# Substitutions in a minibinder against tropomyosin

The target is tropomyosin from Neoptera, a coiled-coil protein that runs along actin filaments; this sequence may represent only part of it. The site spans two helical stretches that mix hydrophobic, polar and charged side chains.

Target sequence: MDAIKKKMQAMKLEKDNAQDKADTCEGQAKDANLRADKVNEDVRDLVKKLAQVEGDLVATKNNLEQANKDLEEKEKSPPELCDRVFFKRLQAESEMAAQNRKVQLIEEDLERSEERSNTALTKLAEASEAAEEAKR

Starting binder, 76 residues: MRRLIRIFKKYAKKLKKNKDIRREIKRIIRELKRGDGITPTKVLEAVQKIIDKQPNPIYRQMLVQMLLQLIRAVLS

Structure prediction before any mutation:
Amino acid sequence: MDAIKKKMQAMKLEKDNAQDKADTCEGQAKDANLRADKVNEDVRDLVKKLAQVEGDLVATKNNLEQANKDLEEKEKSPPELCDRVFFKRLQAESEMAAQNRKVQLIEEDLERSEERSNTALTKLAEASEAAEEAKR
Amino acid sequence: MRRLIRIFKKYAKKLKKNKDIRREIKRIIRELKRGDGITPTKVLEAVQKIIDKQPNPIYRQMLVQMLLQLIRAVLS
Repeated sequence: MDAIKKKMQAMKLEKDNAQDKADTCEGQAKDANLRADKVNEDVRDLVKKLAQVEGDLVATKNNLEQANKDLEEKEKSPPELCDRVFFKRLQAESEMAAQNRKVQLIEEDLERSEERSNTALTKLAEASEAAEEAKR
Repeated sequence: MRRLIRIFKKYAKKLKKNKDIRREIKRIIRELKRGDGITPTKVLEAVQKIIDKQPNPIYRQMLVQMLLQLIRAVLS
């Protein structure tokens, strides 16, 4: 009777330890997945911001090219047309400066996203390895 | 565009066990080499669609890392 009771107590302890390890692995997996989901959302936002900047830059480049063509034709035109072309050029240059500031902000967000992505991948790998060890 | 292709080839090697991902990456490389009006942002959006379809979280995060390197290359 005492030997059986002692064995049953040892099996209960082993079961409790295995349950604690399983709970820890579940928590690690949940944290890793949450980190990965956040990074994916951040990267989706980066792609949207970059697409907007790309579209704006193309439009501004086209406007600048047209203003430069108009300026080349100013020898055929009165001084008033020249002033309008210079104003359009100044506007395009101002817009390009604004787009460059937006690109700088995107680069800062990218750096943060790269750091969080490295952490998320590390946490996912740790959770996967812990799950494999628990199966043993 | 060469930097983008280099990044795609790097990750095709890392993900070669997943034939679906490898096939999608090779398709994008072919489109880049043809140069038929694909923009850098359309390439990024195509990669995002591949990521959205991937159920394995480790493969998905590796694809996110590829996308981040592609964004870095586009900004360069």

Every structure and binding effect here comes from calculation, with no experimental measurement. Each round alters the binder and is compared with the baseline, the best design so far.

## Round 1: R to Y at position 72, L to R at position 75

Q: Binder R72 forms a salt bridge with target E114 and rests on L110, while binder L75 lies against target I106 and E107. What if they become tyrosine and arginine?

A: Predicted affinity decreases sharply. No reliable complex emerges, so the two substitutions cannot be judged separately.

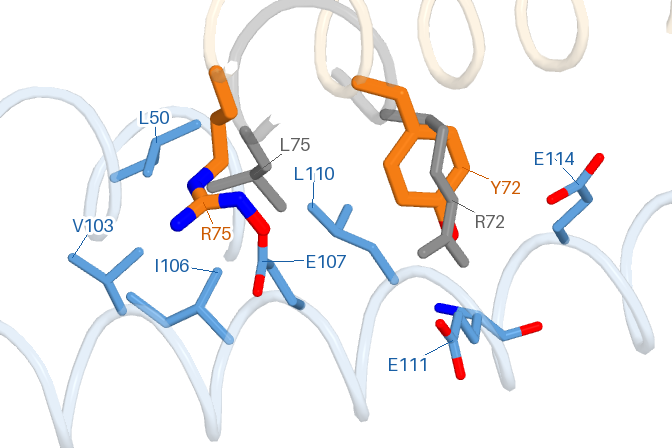
Positions 72 (R to Y) and 75 (L to R) near target I106, E107, L110 and E114, with old side chains gray, new ones orange and target residues blue. The close-ups each come from a single predicted structure, whose polar contacts are dashed; the discussion ignores those that don't recur across predictions.

## Round 2: R to S at position 72

Q: Can a small serine take over from R72 beside target L110 and E114?

A: The substitution is predicted to impair binding. Serine only grazes both residues, probably lacking the reach and charge that pairing with glutamate requires.

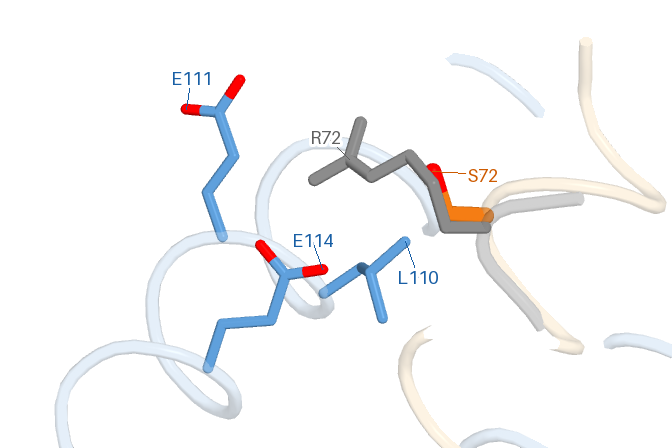
R to S at position 72, with target L110, E111 and E114.

## Round 3: V to T at position 74

Q: Binder V74 touches target L50. What does the similarly shaped but polar threonine do?

A: Predicted affinity is essentially unchanged, and the baseline stays. Threonine makes no lasting target contact, suggesting that valine's contributes little.

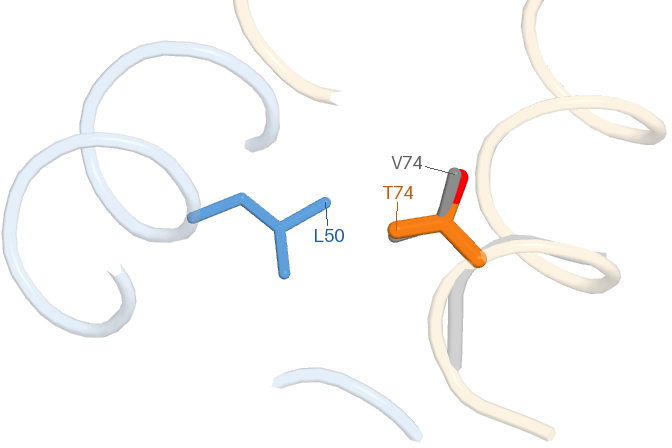
V to T at position 74, with target L50.

## Round 4: L to Y at position 75

Q: How does an aromatic ring fare where L75 meets target I106 and E107?

A: It scores far below the baseline. Tyrosine leaves those partners for target L50, which binder V74 stops touching. The ring may fit this spot poorly.

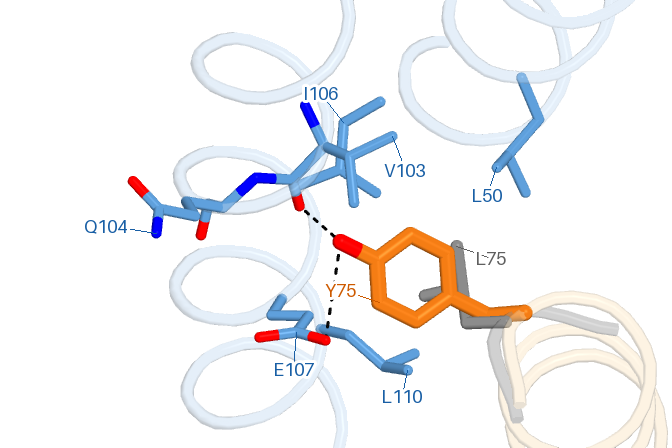
L to Y at position 75, with target L50, I106 and E107.

## Round 5: E to Q at position 45, L to R at position 68

Q: Binder E45 skims target V47 and A51, and binder L68 nestles among target V43, L110, S113 and E114. What follows from glutamine and arginine here?

A: The pair is predicted to diminish binding greatly, leaving no dependable pose. Burying a charge at 68 is a plausible cause, though it is not tested alone.

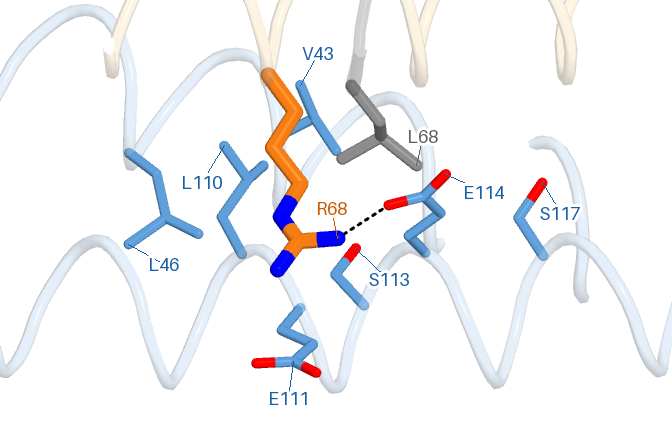
L to R at position 68, with target V43, L110, S113 and E114.

## Round 6: V to T at position 64, L to K at position 75

Q: Binder V64 lightly touches target V39, N40, V43 and S117, and L75 sits on target I106 and E107. Do threonine and lysine suit these places?

A: Predicted affinity falls steeply, and the binder cannot be placed with confidence. Either substitution could be responsible, since both add polarity beside hydrophobic surface.

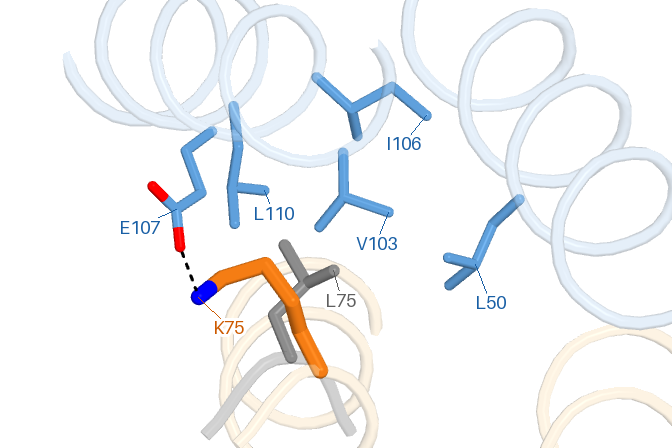
L to K at position 75, with target L50, I106 and E107.

## Round 7: Q to K at position 48

Q: Binder Q48 hydrogen-bonds to target N40 and leans on R44. What does lysine bring?

A: The design scores far below the baseline. The hydrogen bond survives, but lysine puts a positive charge beside target R44, and repulsion is the likely cost.

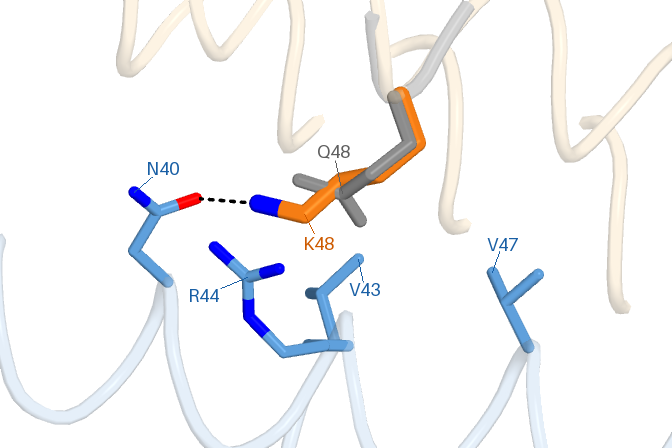
Q to K at position 48, with target N40 and R44.

## Round 8: P to G at position 57

Q: Binder P57, in a loop, presses against target L124. What happens with glycine, which has no side chain?

A: This is predicted to boost binding and joins the baseline. Glycine hardly reaches L124, but binder N56 now hydrogen-bonds to target D37 and the backbone of N33. A freer loop probably lets it settle there.

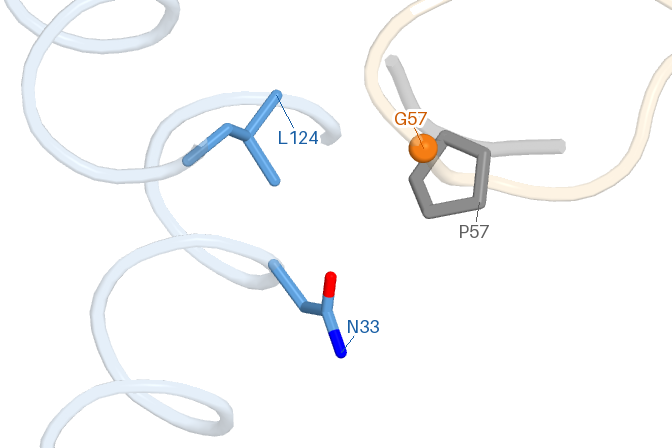
P to G at position 57, with target N33 and L124.

## Round 9: P to R at position 40, I to Q at position 58

Q: Binder P40 brushes target E54, and binder I58 skirts target L121, L124, A125 and S128. How do arginine and glutamine compare?

A: Predicted affinity increases, and both are carried forward. R40 still only brushes E54, while Q58 lies against L124 and A125. Binder D52 gains a hydrogen bond to target N40, and binder I71 reaches target V47. Neither substitution can take sole credit.

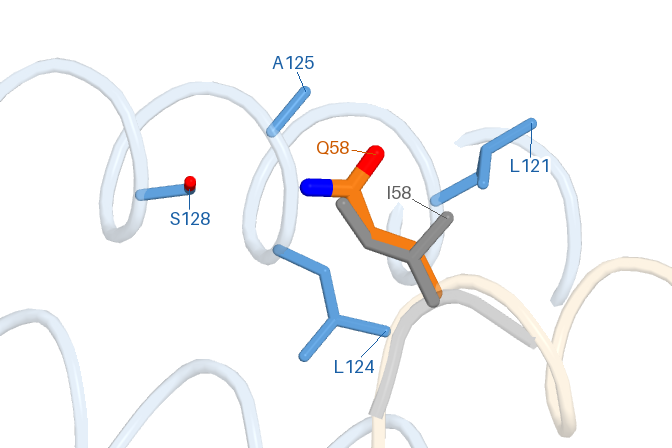
I to Q at position 58, with target L121, L124, A125 and S128.

## Round 10: G to M at position 57, L to F at position 68

Q: Binder G57 scarcely meets target L124, and L68 contacts target V43, S113 and E114. What do the larger methionine and phenylalanine do?

A: They are predicted to impair binding severely. M57 reaches target N33, A36 and L124, and F68 adds V39, L110 and S117. Yet binder Q48, D52 and N56 lose hydrogen bonds to target N40 or N33, so the bulk may displace the binder.

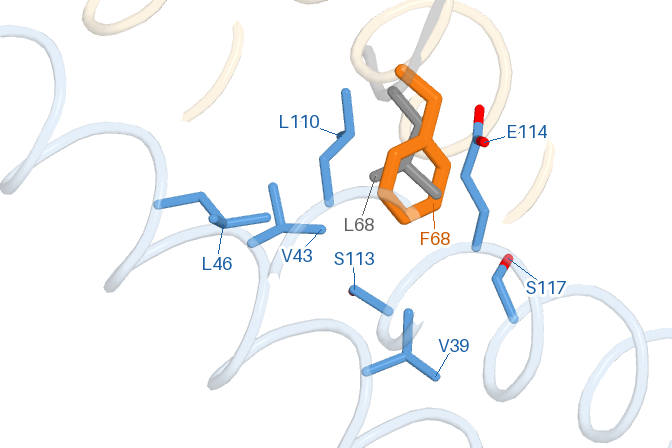
L to F at position 68, with target V39, V43, L110, S113, E114 and S117.

## Round 11: L to D at position 44, I to V at position 51

Q: Binder L44 covers target V47, and binder I51 grazes target N40. What about aspartate and valine?

A: The pair scores far below the baseline, with no credible pose. Aspartate would face a hydrophobic partner, a likely penalty, though valine may contribute.

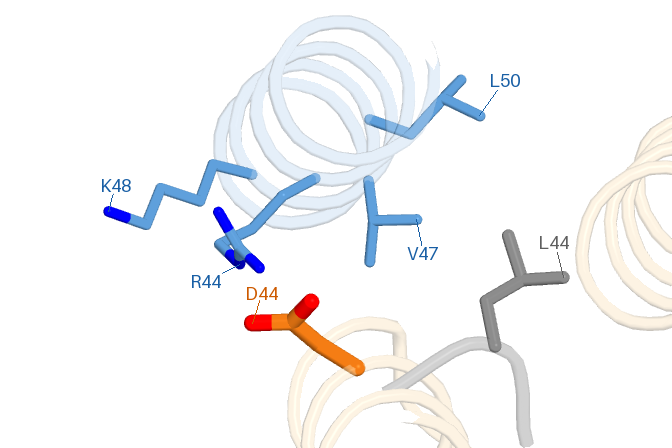
L to D at position 44, overlaid on the earlier pose, with target R44, V47, K48 and L50.

## Round 12: Q to M at positions 58 and 61

Q: Binder Q58 touches target L124 and A125, while binder Q61 hydrogen-bonds to target S117 and contacts L121 and L124. What if both become methionine?

A: Predicted affinity holds about level, so the baseline stands. M58 adds target L121, and M61 adds A36, V39 and A120. Extra hydrophobic contact may offset the lost hydrogen bonds.

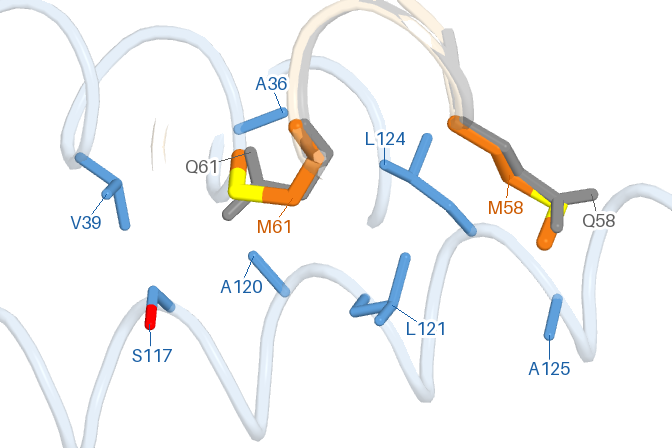
Q to M at positions 58 and 61, with target A36, V39, S117, L121, L124 and A125.

## Round 13: Q to M at position 58, R to L at position 60

Q: Q58 lies on target L124 and A125, and binder R60 forms a salt bridge with target D37. How do methionine and leucine fare?

A: Predicted affinity drops heavily, and no trustworthy complex forms. Since M58 was tolerated in round 12, albeit with another partner, suspicion falls on removing the salt bridge.

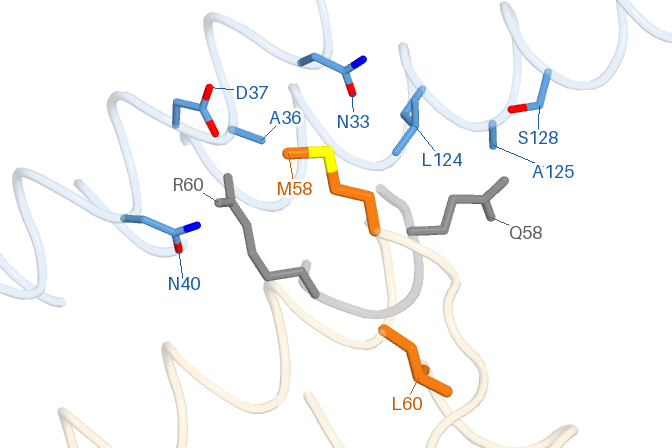
Q to M at position 58 and R to L at position 60, with target D37, L124 and A125.

## Round 14: N to D at position 56

Q: Binder N56 hydrogen-bonds to target D37 and the N33 backbone. Can aspartate, nearly identical in shape, stand in?

A: It is predicted to diminish binding. Both bonds disappear, probably because aspartate lacks the amide donor and brings negative charge close to D37.

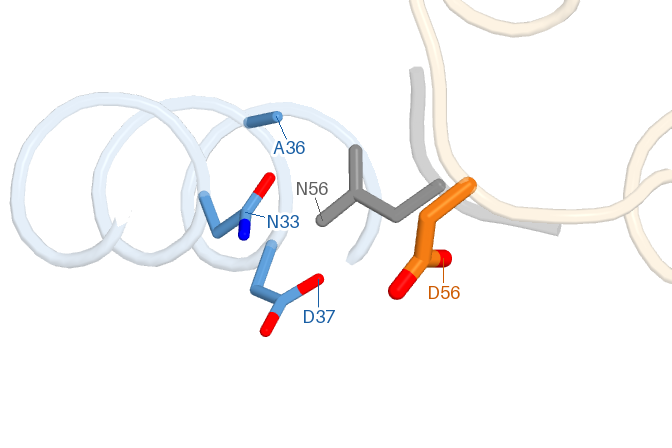
N to D at position 56, with target N33 and D37.

## Round 15: R to Y at position 72

Q: R72 now pairs with both target E107 and E114 and rests on L110. What does tyrosine do alone?

A: The design scores below the baseline. Tyrosine keeps the L110 contact and hydrogen-bonds to E114, but the salt bridges go. As with serine, the missing charge seems to matter.

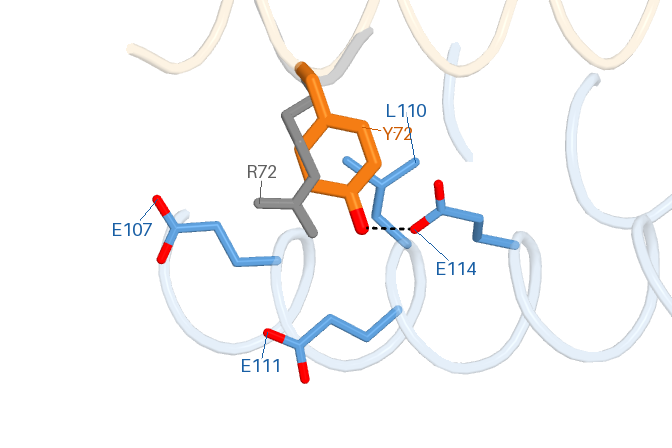
R to Y at position 72, with target E107, L110 and E114.

## Round 16: Q to E at position 58, I to A at position 71

Q: Q58 meets target L124 and A125, and binder I71 sits against target V47 and L110. What follows from glutamate and alanine?

A: Predicted affinity decreases. E58 adds target L121 and a hydrogen bond to the A125 backbone, but A71 hardly reaches L50 or L110. Lost hydrophobic packing at 71 is a plausible, unisolated cause.

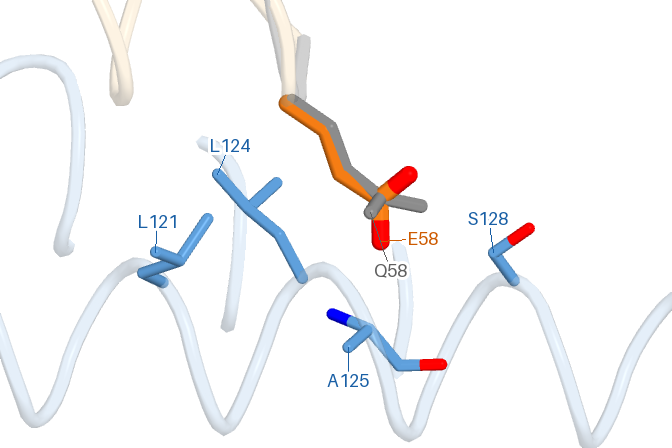
Q to E at position 58, with target L121, L124, A125 and S128.

## Round 17: G to L at position 57, Q to M at position 61

Q: G57 just grazes target L124, and Q61 bonds to target S117 while touching L121 and L124. How do leucine and methionine compare?

A: They are predicted to impair binding. L57 contacts target N33 and L124, and M61 trades S117 for A36. The hydrogen bonds lost in round 10 vanish again, suggesting that bulk at 57 disturbs them.

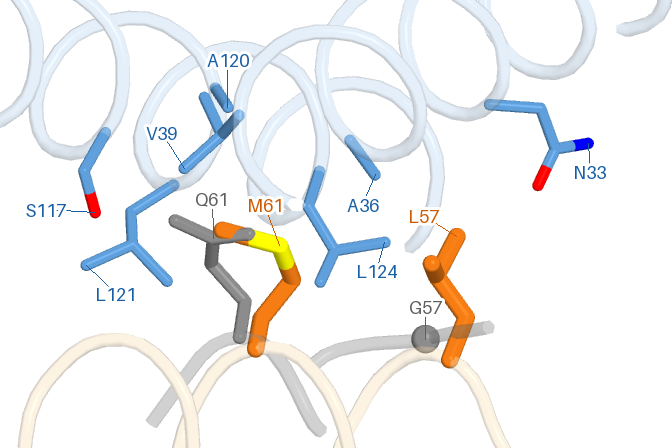
G to L at position 57 and Q to M at position 61, with target N33, A36, S117, L121 and L124.

## What this target wants

The best design comes from round 9 and carries P to R at position 40, P to G at position 57 and I to Q at position 58. It scores far above the start, with a confidently predicted interface.

Final sequence: MRRLIRIFKKYAKKLKKNKDIRREIKRIIRELKRGDGITRTKVLEAVQKIIDKQPNGQYRQMLVQMLLQLIRAVLS

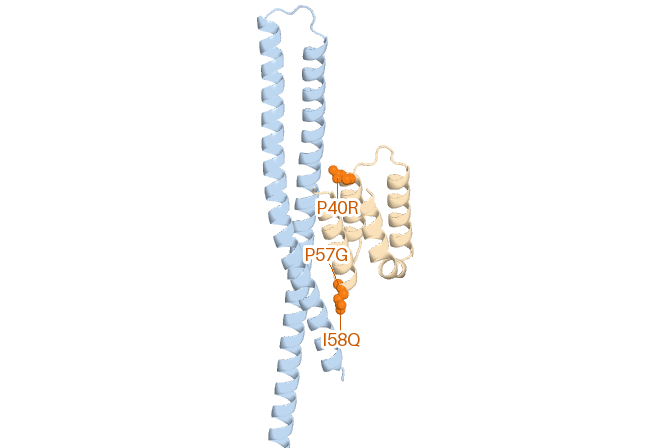
The final complex, with the target pale blue, the binder pale orange and side chains that differ from the start as orange spheres.

The predictions favor aliphatic side chains at binder positions 44, 67, 68, 71 and 75, covering target V43, V47, L50, I106 and L110. Around them, they favor complementary charges: binder R60 with target D37, binder R72 with target E107 and E114, and binder D52 with target R44. Neutral amides at binder 48, 56, 61 and 65 supply hydrogen bonds, and glycine at 57 appears to give N56 room. Position 74 tolerates threonine, and 58 and 61 accept methionine together.

The predictions discourage like charges beside target R44 or D37, removal of the arginine salt bridges, and tyrosine at 75. Paired substitutions also caution against bulk at 57 or 68 and charges on the hydrophobic face, even where a larger side chain would touch more of the target.